How do you grip a protein surface where greasy side chains lie interleaved with polar and charged ones? A binder has to cover the hydrocarbon without stranding hydrogen-bonding groups or crowding like charges. That is the problem on a mostly helical face of a DUF4939 domain-containing protein from the wheat leaf rust fungus, Puccinia triticina.

The target sequence, possibly one domain of the protein: MVAPAVVPIVPGQPQNAPQVPDDAMAKGPKIVLPDKYDGTRGPKAEVYVTQIGLYVLSNPQMFPDDRSNIIFSISYLTGQASKWAQPFTTKLFAGQPVLYLKFATAFQMMYYDTKRKSRAEKAL

The starting design, a 94-residue helical minibinder: NKEIKKIKRRIALVMLIFYLMADAGSFSDDEKELLIELLEKEIKEFKKSPDSKKGQKFLKIAQEFFEAFEDNLENGGSDDKLEKIFKKFIEIFQ

Computed backbone of the complex, before any changes:
Amino acid sequence: MVAPAVVPIVPGQPQNAPQVPDDAMAKGPKIVLPDKYDGTRGPKAEVYVTQIGLYVLSNPQMFPDDRSNIIFSISYLTGQASKWAQPFTTKLFAGQPVLYLKFATAFQMMYYDTKRKSRAEKAL
Amino acid sequence: NKEIKKIKRRIALVMLIFYLMADAGSFSDDEKELLIELLEKEIKEFKKSPDSKKGQKFLKIAQEFFEAFEDNLENGGSDDKLEKIFKKFIEIFQ
């Protein structure tokens, strides 16, 4: 029996030396940092919430409380969305209690396509 | 119990994220499956140390959500059912 030793047959693979960027292209578990969100209503707002949620859930050591989750979320807001978030920023600096549930639902009401969601709530 | 509190918070986060995204259609099937796996994992961890009547009530709601979430993914189940369960969760989590 001849063991078919899988020799690394990569004679034309000169991928040595280049220090490839260690961004989202890494091969292990793919935890992509969120894209910045500027306040454009609709699908981009939903993508933003998804990206925040997946990152926070994948890095529980970095997000021990709602405060840290909200700070992270706000740091990815720009433009009009950053201004919209200012009341939450004020509460954070004042040391007042903040809940991620309240932040996330307020964001949804402001930036999601609310007509579909509002109709479902009224049907209750 | 700091560890139990962290587990409950993570379960709550998964439920909240799914609630915010499920009716918008913004999740891929792979992302939904990841959330289901995370929720199942955290529920199993919480079962190891349920410590109170509120803990048992929270566990029941999380299990109901998990089952409805799986049904939604596999059969296109009703978003209304998930919203009702999530409202129960809000009532106990305040």

Every structure and binding effect here is a computational prediction, with no laboratory measurement behind it. A script picks the replacements, and each variant is built on and compared with the template, the best design so far. Replaced residues always belong to the binder, and the partners they touch belong to the target.

## Variant 1: L34Y

Leu34, on helix 2, only grazes the target's Leu54. With L34Y the modelled interface improves, making this the template. Tyr34 packs against Pro29 and Leu54 and hydrogen-bonds to Ser58. Tyrosine probably suits this mixed patch because its ring covers hydrocarbon while its hydroxyl finds a polar partner.

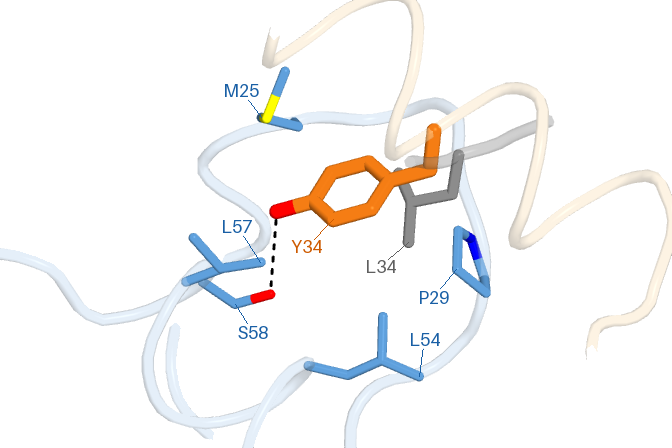
L34Y, with the old side chain gray, the new one orange and the target's residues, including Pro29, Leu54 and Ser58, blue. Dashes in these pictures mark polar contacts in a single prediction; the text follows the consensus of the predictions, so the two can differ.

## Variant 2: R9S, R10V, L16F, L20V

All four replacements fall on helix 1. Arg9 hydrogen-bonds to the target's Phe63 backbone, Arg10 brushes Leu57 and Pro60, Leu16 rests on Tyr100 and Leu101, and Leu20 meets Val49, Gln108 and Tyr112. The modelled interface deteriorates sharply, leaving no reliable binding arrangement. Losing arginine's reach while reshaping the leucine contacts may be too much, but no single culprit emerges.

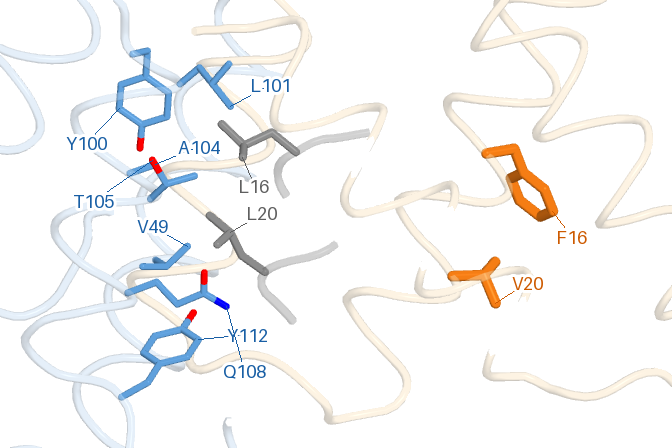
L16F and L20V laid onto the template's pose, near the target's Val49, Tyr100, Leu101 and Gln108.

## Variant 3: L13E

L13E puts a charge on helix 1 where leucine lies against the target's Val56, Leu57 and Tyr100. The modelled interface holds about level, and the template stays. Glu13 hydrogen-bonds to Asn69 but sits near the negative Asp66, so the new bond may just offset repulsion and lost packing.

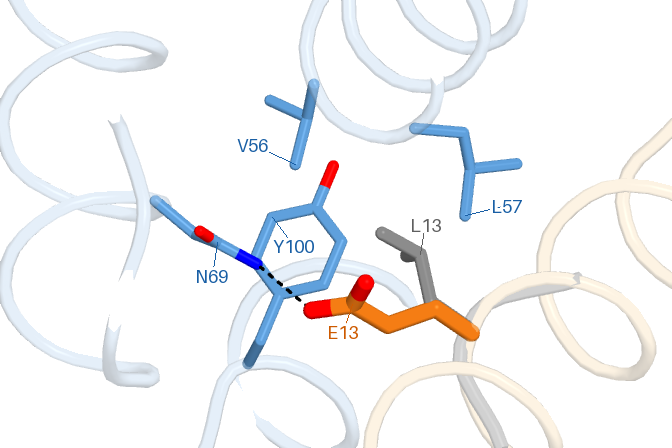
L13E beside the target's Val56, Leu57, Asn69 and Tyr100.

## Variant 4: D30R, F66H

Asp30, on helix 2, skims the target's Pro29, while Phe66, on helix 3, has no stable partner. The modelled interface improves, and both replacements enter the template. Neither new side chain holds a lasting target contact, so the contacts leave this gain unexplained.

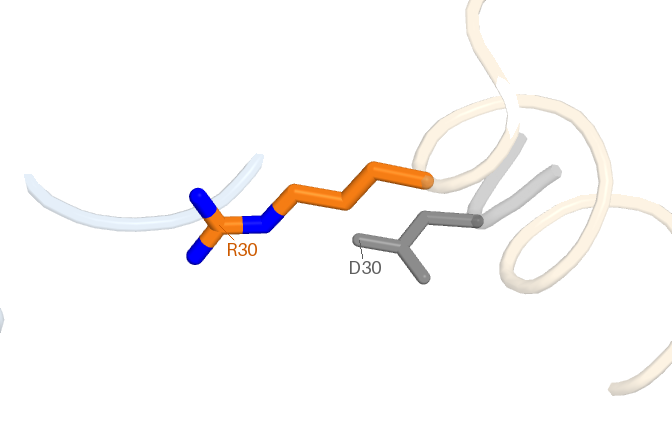
D30R, with no target residue near enough to draw.

## Variant 5: R9K, V14Y, A22L, L38P

On helix 1, Arg9 forms hydrogen bonds around the target's Phe63, Asp65 and Asn69 and a salt bridge with Asp66, while Ala22 touches Arg116. Val14 and helix 2's Leu38 both contact Leu57. The modelled interface deteriorates severely, and no dependable pose remains. Proline tends to break helices and lysine offers fewer hydrogen bonds than arginine, though neither effect is isolated.

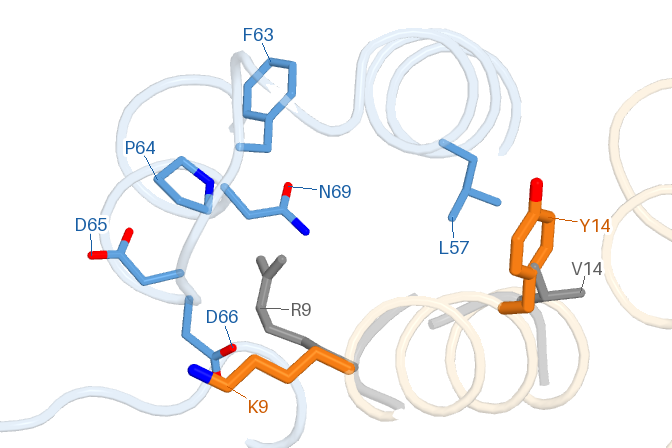
R9K and V14Y with the target's Leu57, Phe63, Asp65, Asp66 and Asn69.

## Variant 6: R10L, I17M

Along helix 1, Arg10 lightly touches the target's Leu57 and Pro60, and Ile17 sits against Gly53 and Leu57. Here the modelled interface deteriorates greatly, with no trustworthy placement of the binder. Methionine may be too long for the close approach over Gly53, but losing Arg10 could matter as much.

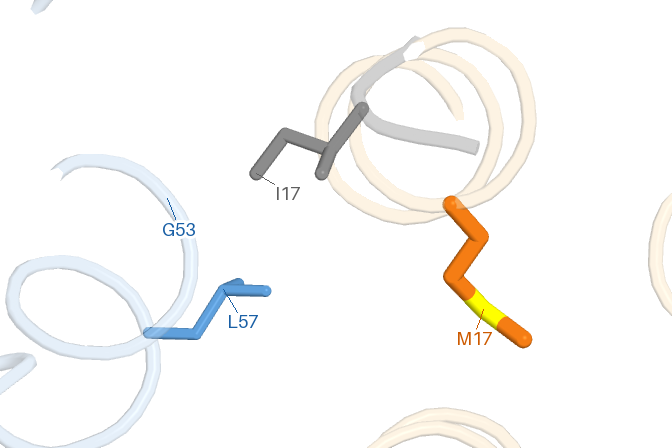
I17M laid onto the template's pose, by the target's Gly53 and Leu57.

## Variant 7: D23A

Asp23, late in helix 1, forms a salt bridge with the target's Arg116. Trimming it to alanine makes the modelled interface deteriorate. Ala23 merely brushes Lys117, and the binder's Glu83 loses its packing on Arg119. The charge pair probably helps for as long as the pose allows it to form.

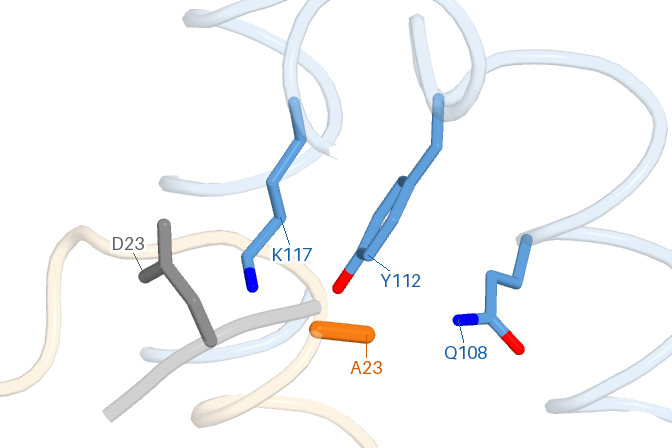
D23A, with the old binder laid onto the new pose, near the target's Gln108, Tyr112 and Lys117.

## Variant 8: L20H, A22D, F27W, E31Y

Leu20 nestles among the target's Val49, Ala104, Thr105 and Gln108, and Ala22 touches Arg116. Phe27, in the loop after helix 1, covers Thr50, and Glu31, on helix 2, meets Leu54. The modelled interface is essentially unchanged, so the template stands.

The binder shifts, with His20 on Gln108 and Tyr112, Asp22 unpartnered, Trp27 across Thr50, Gln51 and Leu54, and Tyr31 reaching Pro29 and Ile31. However, the hydrogen bonds from its Arg9 to Phe63 and Tyr34 to Ser58 disappear. The larger rings seem to trade old contacts for new.

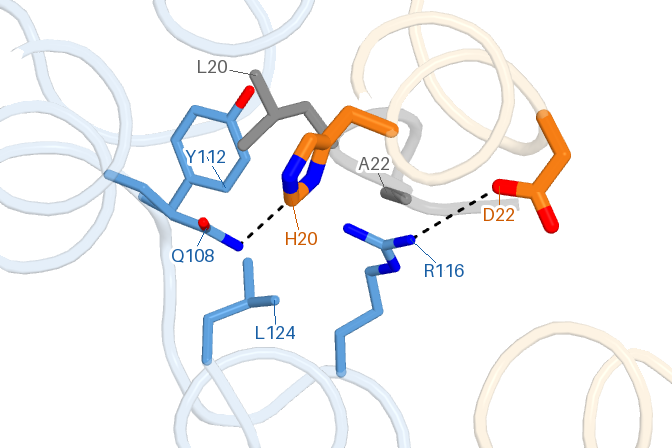
L20H and A22D, with the old binder laid onto the new pose, near the target's Gln108, Tyr112 and Arg116.

## Variant 9: S26R, F27Q, L35V

In the loop, Ser26 hydrogen-bonds to the target's Glu46 and Phe27 lies on Thr50, while Leu35, on helix 2, contacts Leu54. The modelled interface neither improves nor deteriorates appreciably, and nothing is kept. In a shifted pose, Gln27 hydrogen-bonds to Thr50, but Arg26 and Val35 make only glancing contacts. Fresh packing by the binder's Tyr34 and Phe86 may compensate.

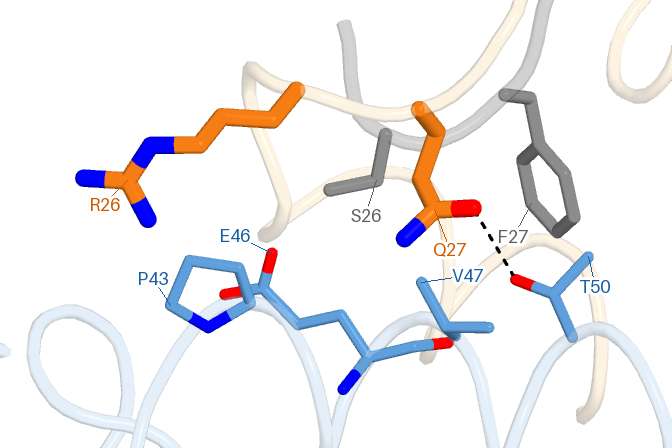
F27Q and S26R beside the target's Pro43, Glu46, Val47 and Thr50.

## Variant 10: L35I

L35I swaps the leucine resting on the target's Leu54 for its isomer. The modelled interface deteriorates dramatically. Ile35 still reaches Leu54, but the binder moves and its Glu83 loses a salt bridge to Arg119. Branching near the backbone is an incomplete explanation, since valine shares that feature and was tolerated alongside other changes.

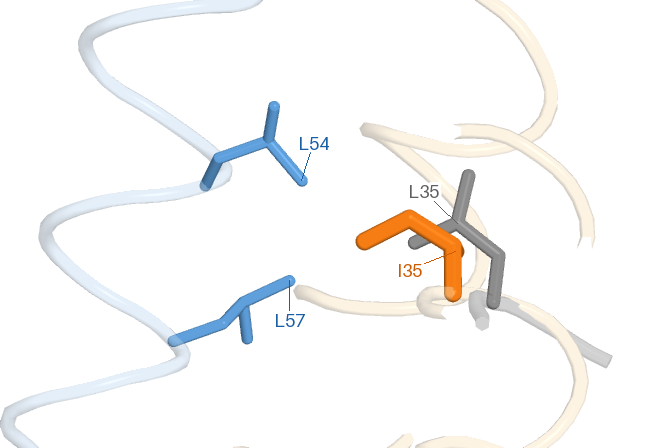
L35I next to the target's Leu54 and Leu57.

## Variant 11: Y19R, A22D, L38N

Tyr19, on helix 1, grazes the target's Gln108 and Ala120, Ala22 touches Arg116, and Leu38 leans on Leu57. The modelled interface deteriorates by a wide margin. Arg19 lands near the similarly charged Arg119, Asp22 finds no partner, and Asn38 sets a polar amide against Leu57. Repulsion and mismatched polarity are both plausible causes.

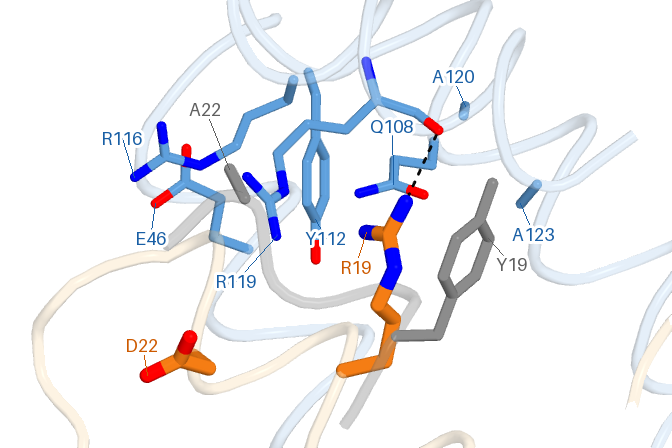
Y19R and A22D among the target's Gln108, Arg116, Arg119 and Ala120.

## Variant 12: L13F, V14L, E31D, L38R

Leu13, Val14 and Leu38 surround the target's Leu57, with Leu13 also on Tyr100, and Glu31 contacts Leu54. The modelled interface deteriorates steeply. Phe13 spreads onto Gly53 and Val56 and Leu14 keeps Leu57, but Asp31 scarcely reaches the target, Arg38 trades packing for a hydrogen bond to Leu57's backbone, and the binder's Tyr34 lets go of Ser58. Weakened helix 2 contacts may outweigh any gain on helix 1.

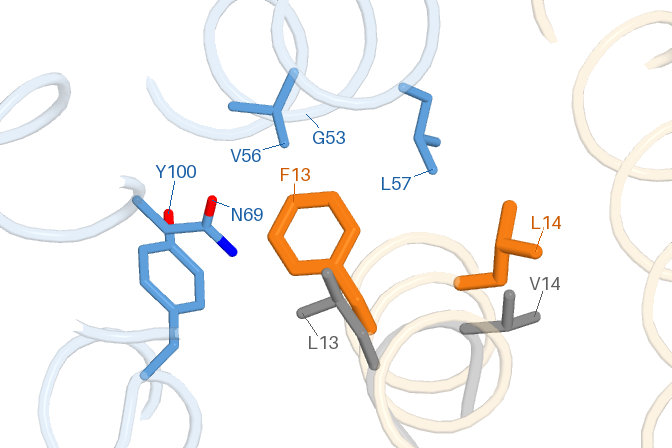
L13F and V14L with the target's Gly53, Val56, Leu57 and Tyr100.

## Variant 13: K6F, L13Y, V14I

Early in helix 1, Lys6 has no regular partner, Leu13 covers the target's Leu57 and Tyr100, and Val14 adjoins Leu57. The modelled interface improves, and the template takes all three replacements.

The pose adjusts, Phe6 meets Pro60 and Pro64, Ile14 retains Leu57, and the binder's Arg10 hydrogen-bonds to Leu57's backbone. Tyr13 packs as phenylalanine did and also hydrogen-bonds to Asn69. Combining a ring with a polar tip looks useful, although the credit is shared.

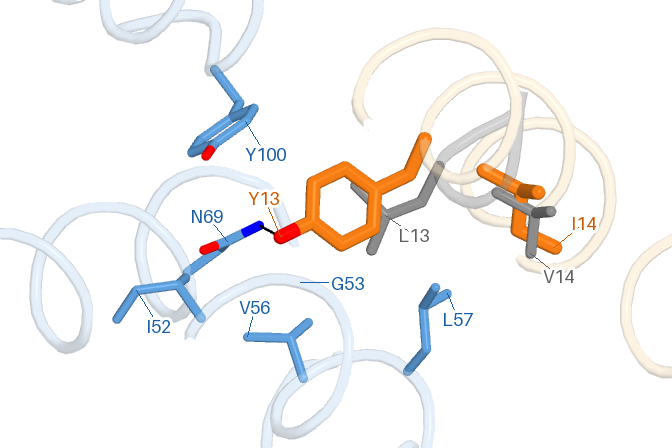
L13Y and V14I near the target's Gly53, Val56, Leu57, Asn69 and Tyr100.

## Variant 14: I17T, L20A, D23A, E33R

Ile17 now rests on the target's Gly53 and Leu20 on Gln108, while Asp23 and helix 2's Glu33 lack persistent contacts. Again the modelled interface improves, giving a new template.

Thr17 packs on Thr50 and Gly53, Ala20 reaches Val49, Ala23 brushes Glu46 and Arg116, and Arg33 stays free. As the binder resettles, its Tyr13 gains a hydrogen bond to Asp66 and its Arg9 loses the salt bridge there. Smaller side chains may let helix 1 seat better, and D23A probably costs little now that its salt bridge is already gone.

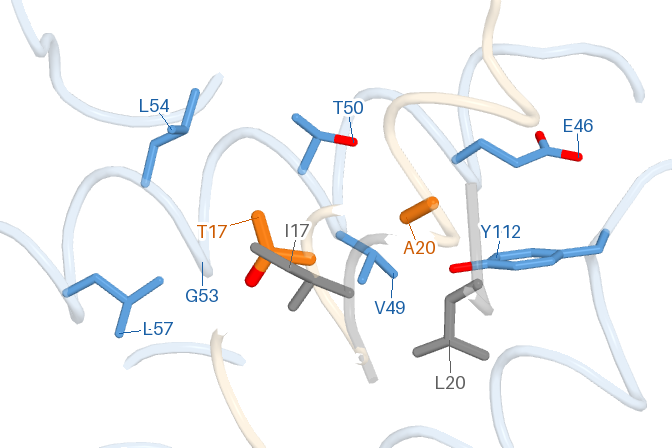
L20A and I17T facing the target's Val49, Thr50 and Gly53.

## Variant 15: N1S, A12G, E31T, F46L

Of these positions, only Glu31 steadily touches the target, at Pro29. Asn1 starts the chain, Ala12 is on helix 1 and Phe46 on helix 2. The modelled interface improves, and the whole set is carried forward. Thr31 packs on Leu54, perhaps helped by its methyl group, while the others still lack target partners and could act indirectly.

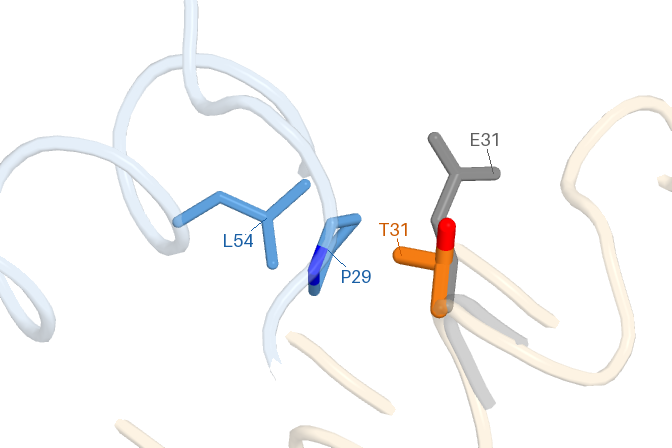
E31T beside the target's Pro29 and Leu54.

## Variant 16: A24L, R30K, D79E

Ala24 lies against the target's Glu46 and Val47, Arg30 now covers Pro29 and hydrogen-bonds to Gly28's backbone, and Asp79, on helix 4, has no steady contact. The modelled interface deteriorates, so the template is retained. Leu24 adds Pro43, Lys30 loses the hydrogen bond, and Glu79 remains unpartnered. The binder's Tyr19 and Phe27 slip off Tyr112 and Val47, hinting that leucine's bulk may displace its neighbours.

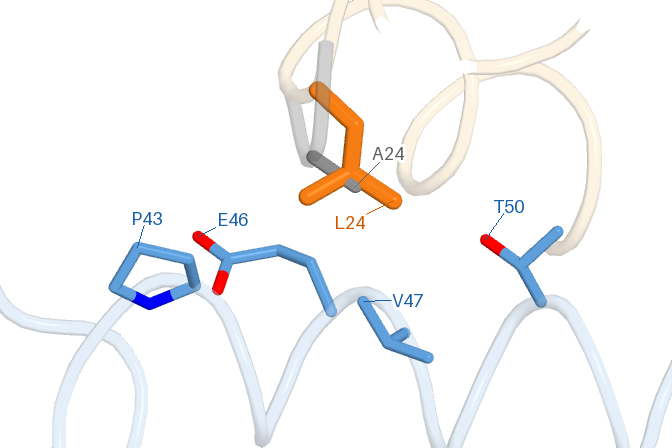
A24L with the target's Pro43, Glu46, Val47 and Thr50.

## What this target wants

The best design is variant 15, whose interface is confidently modelled and predicted to be far better than the starting one.

Its sequence: SKEIKFIKRRIGYIMLTFYAMAAAGSFSDRTKRYLIELLEKEIKELKKSPDSKKGQKFLKIAQEFHEAFEDNLENGGSDDKLEKIFKKFIEIFQ

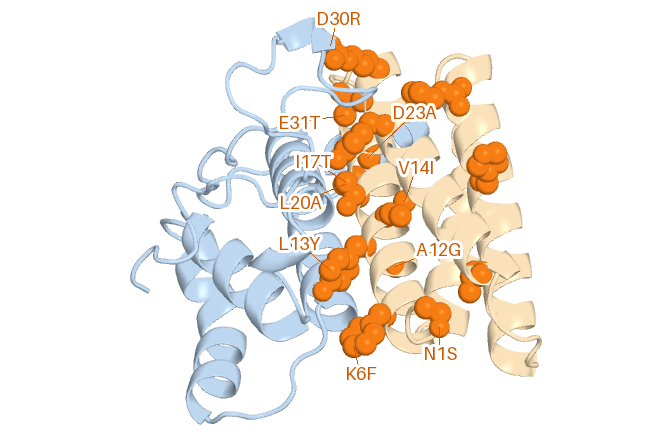
The final complex, with the target pale blue, the binder pale orange and side chains that differ from the start as orange spheres.

The predictions favor hydrophobic cover for the target's Leu54 and Leu57, supplied by the binder's Ile14, Leu35 and Leu38, with Leu16 against the target's Tyr100 and Leu101. Where that surface turns polar, they favor tyrosine: Tyr34 reaches the target's Ser58, and Tyr13 its Asp66. Only Tyr34's benefit is shown in isolation.

Compact side chains at binder positions 17, 20 and 24 appear to suit the target helix running from Glu46 to Gly53, with Thr31 alongside on Leu54. Arginines at 9, 10 and 30 hydrogen-bond to the target's backbone, and aromatics at 19, 27, 86 and 89 complete the packing.

The predictions argue against isoleucine at 35 and against removing a working salt bridge. More tentatively, since these changes came in groups, they discourage losing the arginines, putting proline or polar residues at 38, and placing a positive charge at 19 beside the target's Arg119.